# Substitutions in an antibody Fv against Giardia Spb1

The target is the rRNA methyltransferase Spb1 from Giardia intestinalis.

Target sequence: MDFEARNKMSLSAVEKHNATLSTIQERLKNVFPDAKLIKVIDNTPPQSIGKGAHVTLQINCSDFKGLTLIRRHRLVSAVVDDLVESNRIHAISYLLSDK

Starting Fv, with VH and VL each numbered sequentially: VH: QVQLVQSGAEMKKPGASVKVSCKASGYTFTSYAIHWVRQAPGQGLEWMGWISPSDGRTNYAQKFQDWVTMTRDTSINTAYMELRLRSDDTAVYYCARASFRNGIPVFGDWGQGTLVTVSS VL: DIQMTQSPSFLSASVGDRVTITCRASQGISFYLAWYQQKPGKAPKLLIYAAKKLARGVPSRFGGSGSGTEFTLTISSLQPEDFATYYCQQRLSYPRTFGPGTKVEIK

A model of the two together, with the target as the first chain:
């Protein structure tokens, strides 16, 4: 494999991957502006970069008070459903707290 | 300019199948899901499901799970919805692209609709 | 499933009138609500997303408000091109569900 072609493909995949993580962070901040913590944890195996991100979404927000776990998950997943549908996100885990 | 152009009207009998096409242009086809929504005459809109053109994954509304098959052909930027028809499936069938505004997903682009008439 | 209702089902109005359409969700949907305009023989057109944000190219006479379970679409001064059917849609969860529609006709 040509070294420059391989490096070019690798950088493009990394750039798309990082853009996905940034997009998630930006959207979550817009939807949960009063959250005390919003963290997008990248769990993507190195060999899977370019094949959809694996993320844990950690959010501490009073908006979750009084909500069931399923309800909290829906509020967060609805922000990024299109990224799941387009396979920019491959897997999501949640760490959601009402603090 | 995003365009979704659908195949023409169909007249079918109960028990037949119909395959409606939705040809996309003006954007990267594999980067956005295609949703299918139908509207019976004089009725509201009913979501049927989506397909991811990048890998062919689908998600169907439970009502349609055993009746609908969504596919795509990325070589011609076309999504398909195939439905095994019952007598109450007369409707206009729309494809819509899931896109987003300010990072919030919406149905911003729609095909023109395909009337499927089911009559005995 | 989250059921959506609209009121009124039908209204008759004159050009220049202020029009208000209400949409209710069976469960709280936060701001995950869109409004669509549909003219006869045409596909729906997105008007409002995130309950209150205008889609590109939509005139400022359209406004959206509400959160949780109750939402309102307002047309501040009805124009001839605004006679159509209006649908709300929730997008918090699957299946995506639409309201039954409100038809706005010429008085």

All structures and outcomes here are computed predictions, and none is a laboratory measurement.

## VL I29→D

With VL I29→D, predicted binding is weaker than for the starting design. The isoleucine only grazes target R71, while the aspartate rests against target L75, and VH D55 gains a hydrogen bond to target N87. These contacts do not explain the decline, though a charge may sit poorly beside leucine.

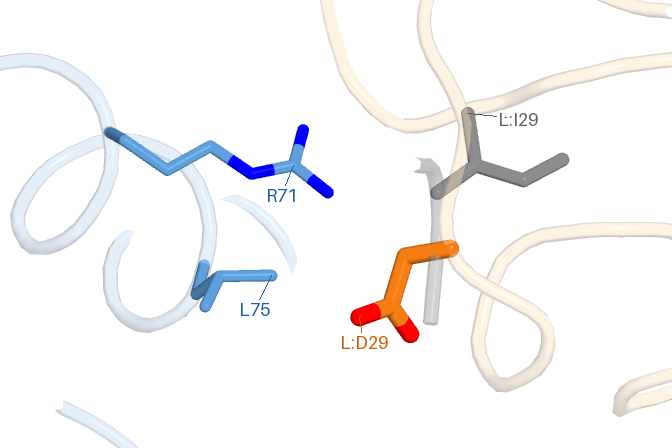
VL I29→D near target R71 and L75, with the old side chain gray, the new one orange and target residues blue. The close-ups each come from a single predicted structure, whose polar contacts are dashed; the text counts only contacts that most of the models share.

## VL S93→D

VL S93→D ranks better than the start and is carried forward. Both side chains lie against target R74, but aspartate adds a salt bridge, the likely source of the gain. Elsewhere, VH R57 settles against target N87, and VL Y32 loses contact with target V79.

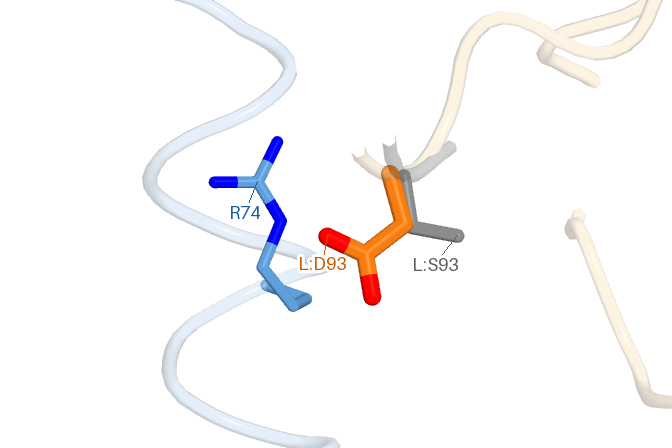
VL S93→D beside target R74.

## VH R57→P

VH R57→P is predicted to weaken binding and is dropped. The arginine hydrogen-bonds to target N87 and the backbone of target V84. Proline has neither the reach nor the donor groups for this and makes no lasting contact. VL Y94 also slips away from target D81.

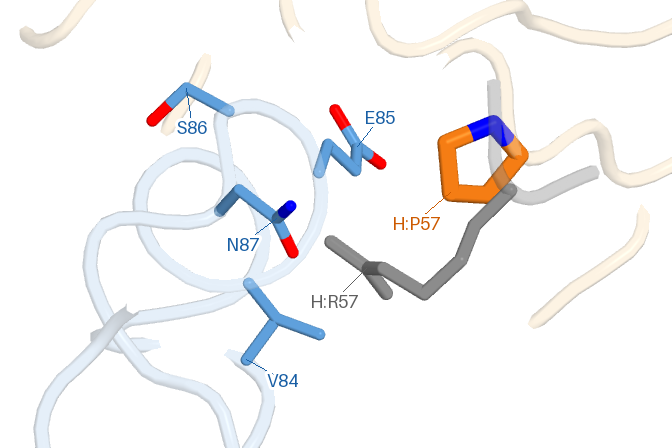
VH R57→P with target V84, E85, S86 and N87.

## VL K53→R

The VL K53→R mutant ranks level with the best design so far, so lysine stays. Neither residue consistently reaches the target, which probably leaves this exchange of positive side chains little to affect.

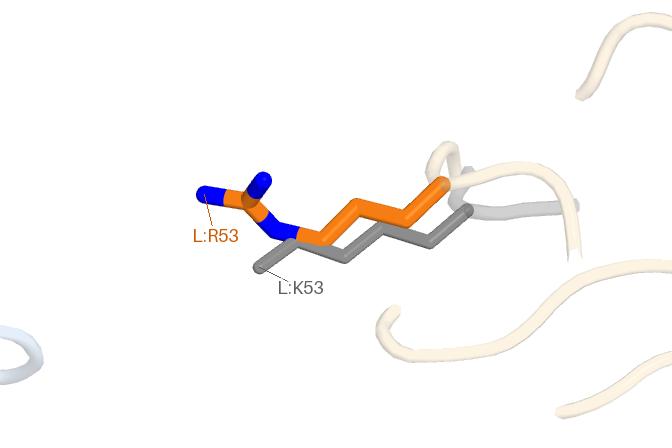
VL K53→R, with no target residue close enough to draw.

## VH S31→G

VH S31→G leaves predicted binding essentially unchanged and is not kept. Serine and glycine both merely brush target S86, suggesting that the hydroxyl contributes little.

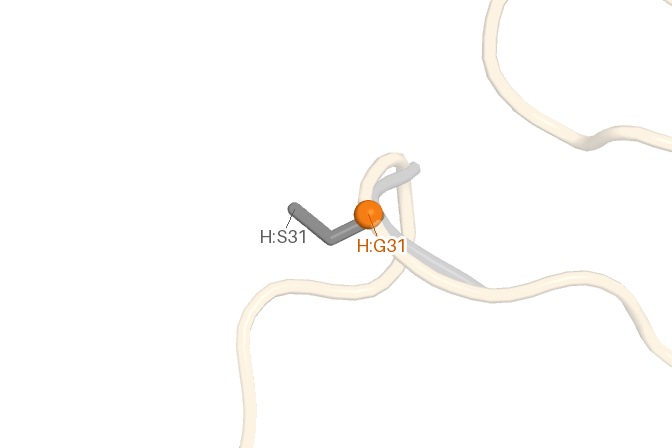
The site of VH S31→G, with no target residue drawn.

## VH R57→N and VL Y94→V

Together, VH R57→N and VL Y94→V come out far behind in the prediction and are discarded. Asparagine loses the arginine's hydrogen bonds to target V84 and N87. Valine loses the tyrosine's contact with target D81 and its hydrogen bond to target E85. Both replacements appear too short, though their costs cannot be separated. A new contact between VH P105 and target V79 does not compensate.

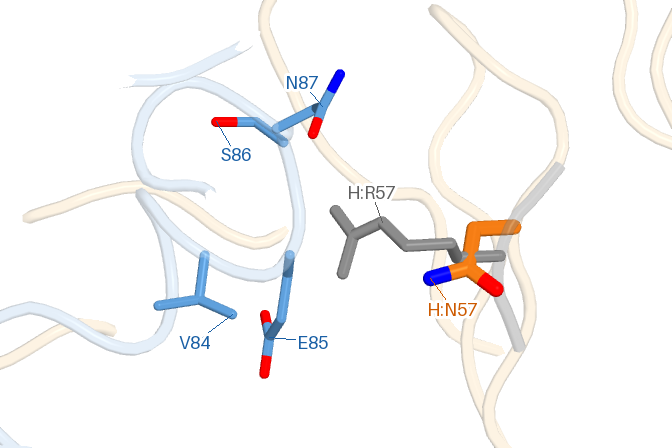
VH R57→N with target V84, E85, S86 and N87.

## VL L92→Y

VL L92→Y ranks far worse, so leucine remains. The leucine nestles against target R74 and L75, and its backbone hydrogen-bonds to that arginine. The mutant cannot be placed reliably on the target, so its contacts are unknown. One possibility is that the aromatic ring is too bulky here.

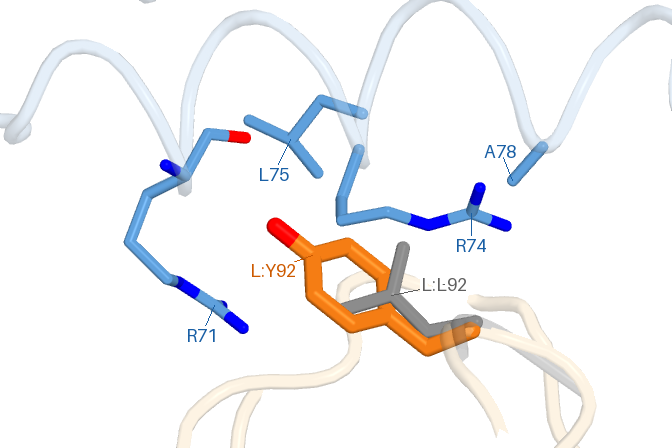
VL L92→Y laid onto the earlier design's pose, near target R71, R74, L75 and A78.

## VL F31→S

Predicted binding is about the same with VL F31→S, which is not adopted. Serine gives up the ring's contact with target V31. Meanwhile VL Y32 regains target V79, and VH R57 no longer lies against target N87. The phenylalanine seems dispensable despite touching the target.

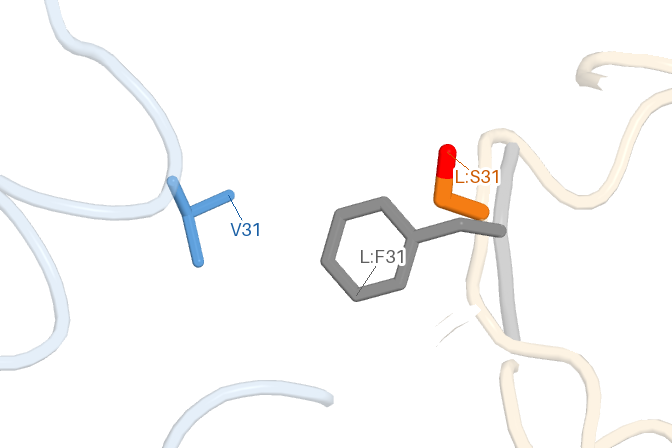
VL F31→S beside target V31.

## VH S31→D and VL F31→T

The pair VH S31→D and VL F31→T is predicted to strengthen binding, and both are carried forward. Where serine only brushes target S86, aspartate hydrogen-bonds to it through its own backbone and forms a salt bridge with target K16. Threonine loses the contact with target V31, as serine does in the VL F31→S mutant. The new charge pair is therefore the likelier cause, but neither substitution is tested alone.

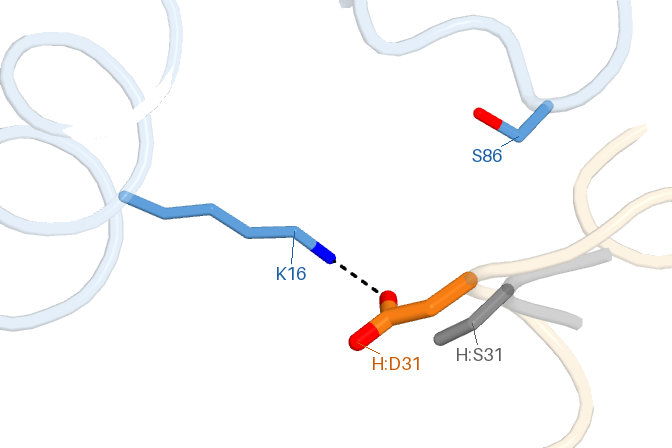
VH S31→D with target K16 and S86.

## VH D31→N and VL Y32→L

Combining VH D31→N with VL Y32→L ranks worse than the best design so far, and neither is kept. The neutral amide reduces the salt bridge with target K16 to a hydrogen bond. The tyrosine covers target L75, A78 and V79 and hydrogen-bonds to the L75 backbone, whereas leucine only skims L75 and A78. Either loss could outweigh the contacts gained by VH F100 with target T23 and VL Q27 with target R71.

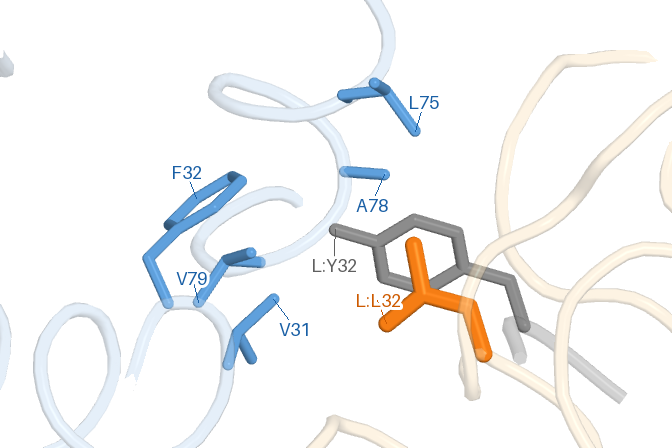
VL Y32→L among target V31, F32, L75, A78 and V79.

## VH G103→P

VH G103→P comes out ahead in the prediction and joins the design. Glycine makes only glancing contact with target R27, V31 and V79, while the proline ring fits against target N30 and V31. The added surface probably helps, and proline may also stiffen CDR-H3 in a suitable shape.

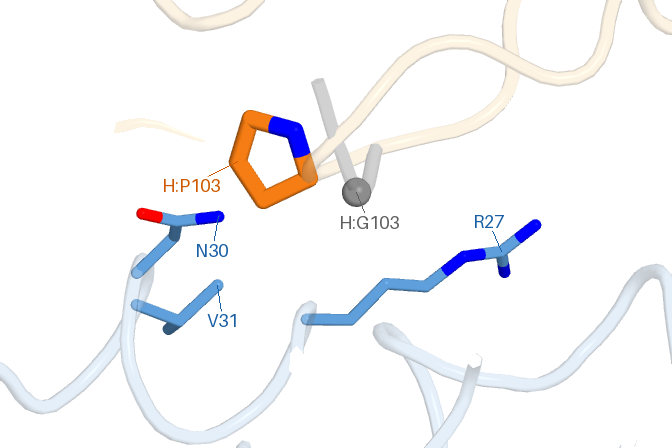
VH G103→P with target R27, N30 and V31.

## VL S30→R and VL L92→I

The mutant carrying VL S30→R and VL L92→I ranks about the same and is set aside. Serine scarcely reaches the target, while arginine forms a salt bridge with target D63 and leans on target L75. Isoleucine keeps the leucine's contacts with target R74 and L75 but loses its backbone hydrogen bond. A gain and a loss may cancel, or both may be minor.

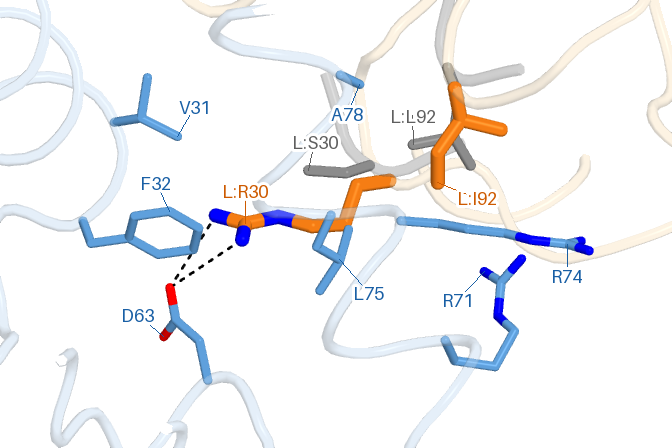
VL S30→R and VL L92→I near target residues including D63, R71, R74 and L75.

## VH D31→E and VL Y94→N

Predicted binding is far weaker with VH D31→E and VL Y94→N, so both are dropped. Glutamate preserves the salt bridge with target K16, but asparagine loses the tyrosine's hold on target D81 and E85. VH P103 also loses target V31, and new polar contacts from VH W50, VH S54 and VL R91 do not rescue the mutant. Removing the tyrosine is the more plausible cause, since the mutant with VL Y94→V fares similarly, although neither isolates it.

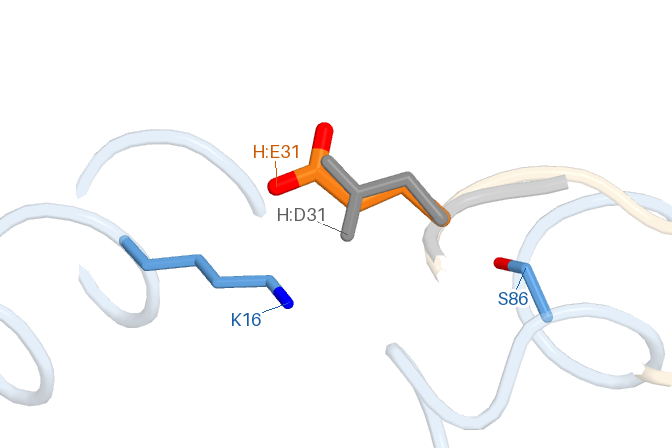
VH D31→E with target K16 and S86.

## VH N102→L and VL G28→N

VH N102→L with VL G28→N ranks better and becomes the best design so far. The new VL asparagine keeps the glycine's backbone hydrogen bond to target R71, then adds another hydrogen bond and close contact through its side chain. The VH leucine gives up a hydrogen bond to target E26 and only grazes target R27. Nearby, however, VH F100 gains contacts with target R27 and R88, and VH P105 with target R27. VH P103 loses target V31, and VL L92 loses its backbone hydrogen bond. The net gain could come from either loop.

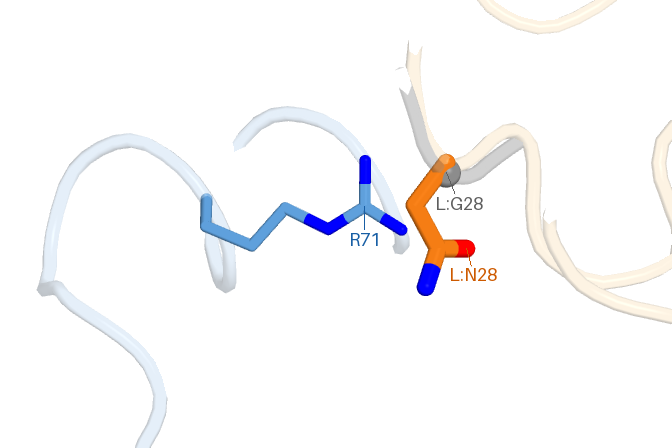
VL G28→N beside target R71.

## VH Y32→F and VL Y94→W

VH Y32→F plus VL Y94→W falls behind in the prediction and is not kept. Either ring at VH position 32 only brushes target S86. Tryptophan lies against target E85 but lacks the tyrosine's hydrogen bond to it and its contact with target D81. VL R96 also loses its salt bridge with target E85, suggesting that the larger ring disturbs this polar network.

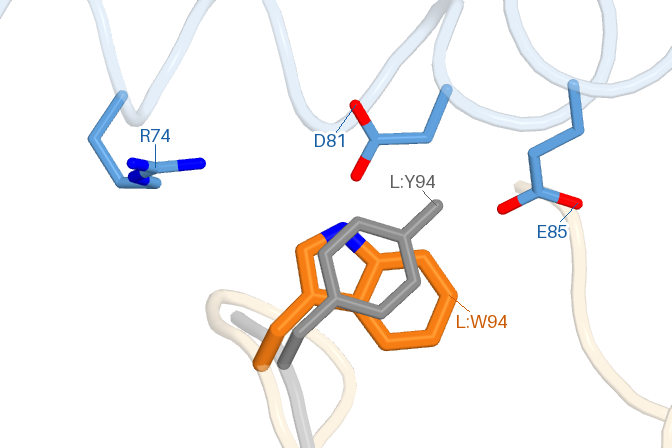
VL Y94→W with target R74, D81 and E85.

## The resulting design and what the target favors

The best design overall carries VH S31→D, N102→L and G103→P with VL G28→N, F31→T and S93→D. It ranks far better than the start, and its interface is predicted with confidence.

Final sequence: VH: QVQLVQSGAEMKKPGASVKVSCKASGYTFTDYAIHWVRQAPGQGLEWMGWISPSDGRTNYAQKFQDWVTMTRDTSINTAYMELRLRSDDTAVYYCARASFRLPIPVFGDWGQGTLVTVSS VL: DIQMTQSPSFLSASVGDRVTITCRASQNISTYLAWYQQKPGKAPKLLIYAAKKLARGVPSRFGGSGSGTEFTLTISSLQPEDFATYYCQQRLDYPRTFGPGTKVEIK

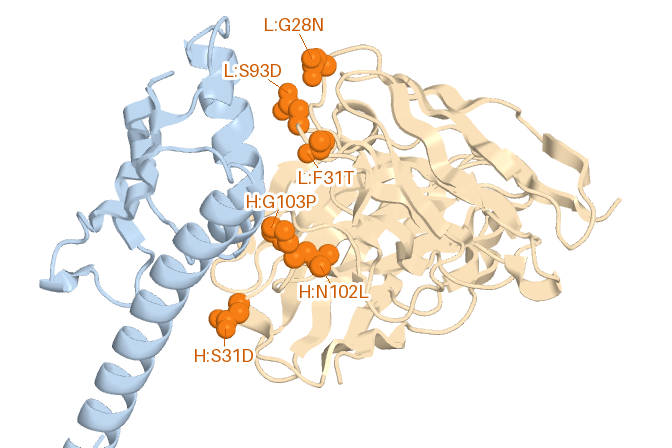
The whole final complex, with the target pale blue, the binder pale orange and side chains that differ from the start as orange spheres.

The predictions favor preserving the network around target D81 and E85. VL R91 and R96 supply positive charge, VL Y94 and VH H35 supply hydrogen bonds, and VH A33 and W50 flank the glutamate. Beside them, VH S52 and the long VH R57 bond to the target backbone. Every mutant replacing VL Y94 or VH R57 ranks worse, although most also carry another substitution.

Around this center, the favored designs meet basic target residues with acidic or polar partners: VH D31 for target K16, VL D93 for target R74 and VL N28 for target R71. Of these, only VL D93 is tested alone. Near target L75, the predictions favor tyrosine at VL 32 and an aliphatic side chain at VL 92. In CDR-H3 they favor proline at VH 103, against target N30, with VH F100, I104 and P105 adding nonpolar surface.

VL 31 tolerates small polar residues. VL 53 accepts arginine where tested, though its lysine hydrogen-bonds to target N30 in the final complex. The changes to avoid, on these predictions, are shortening VH R57, placing tyrosine at VL 92 and exchanging VL Y94 for a smaller or larger side chain. Neutralizing VH D31 while removing the ring of VL Y32 is also disfavored.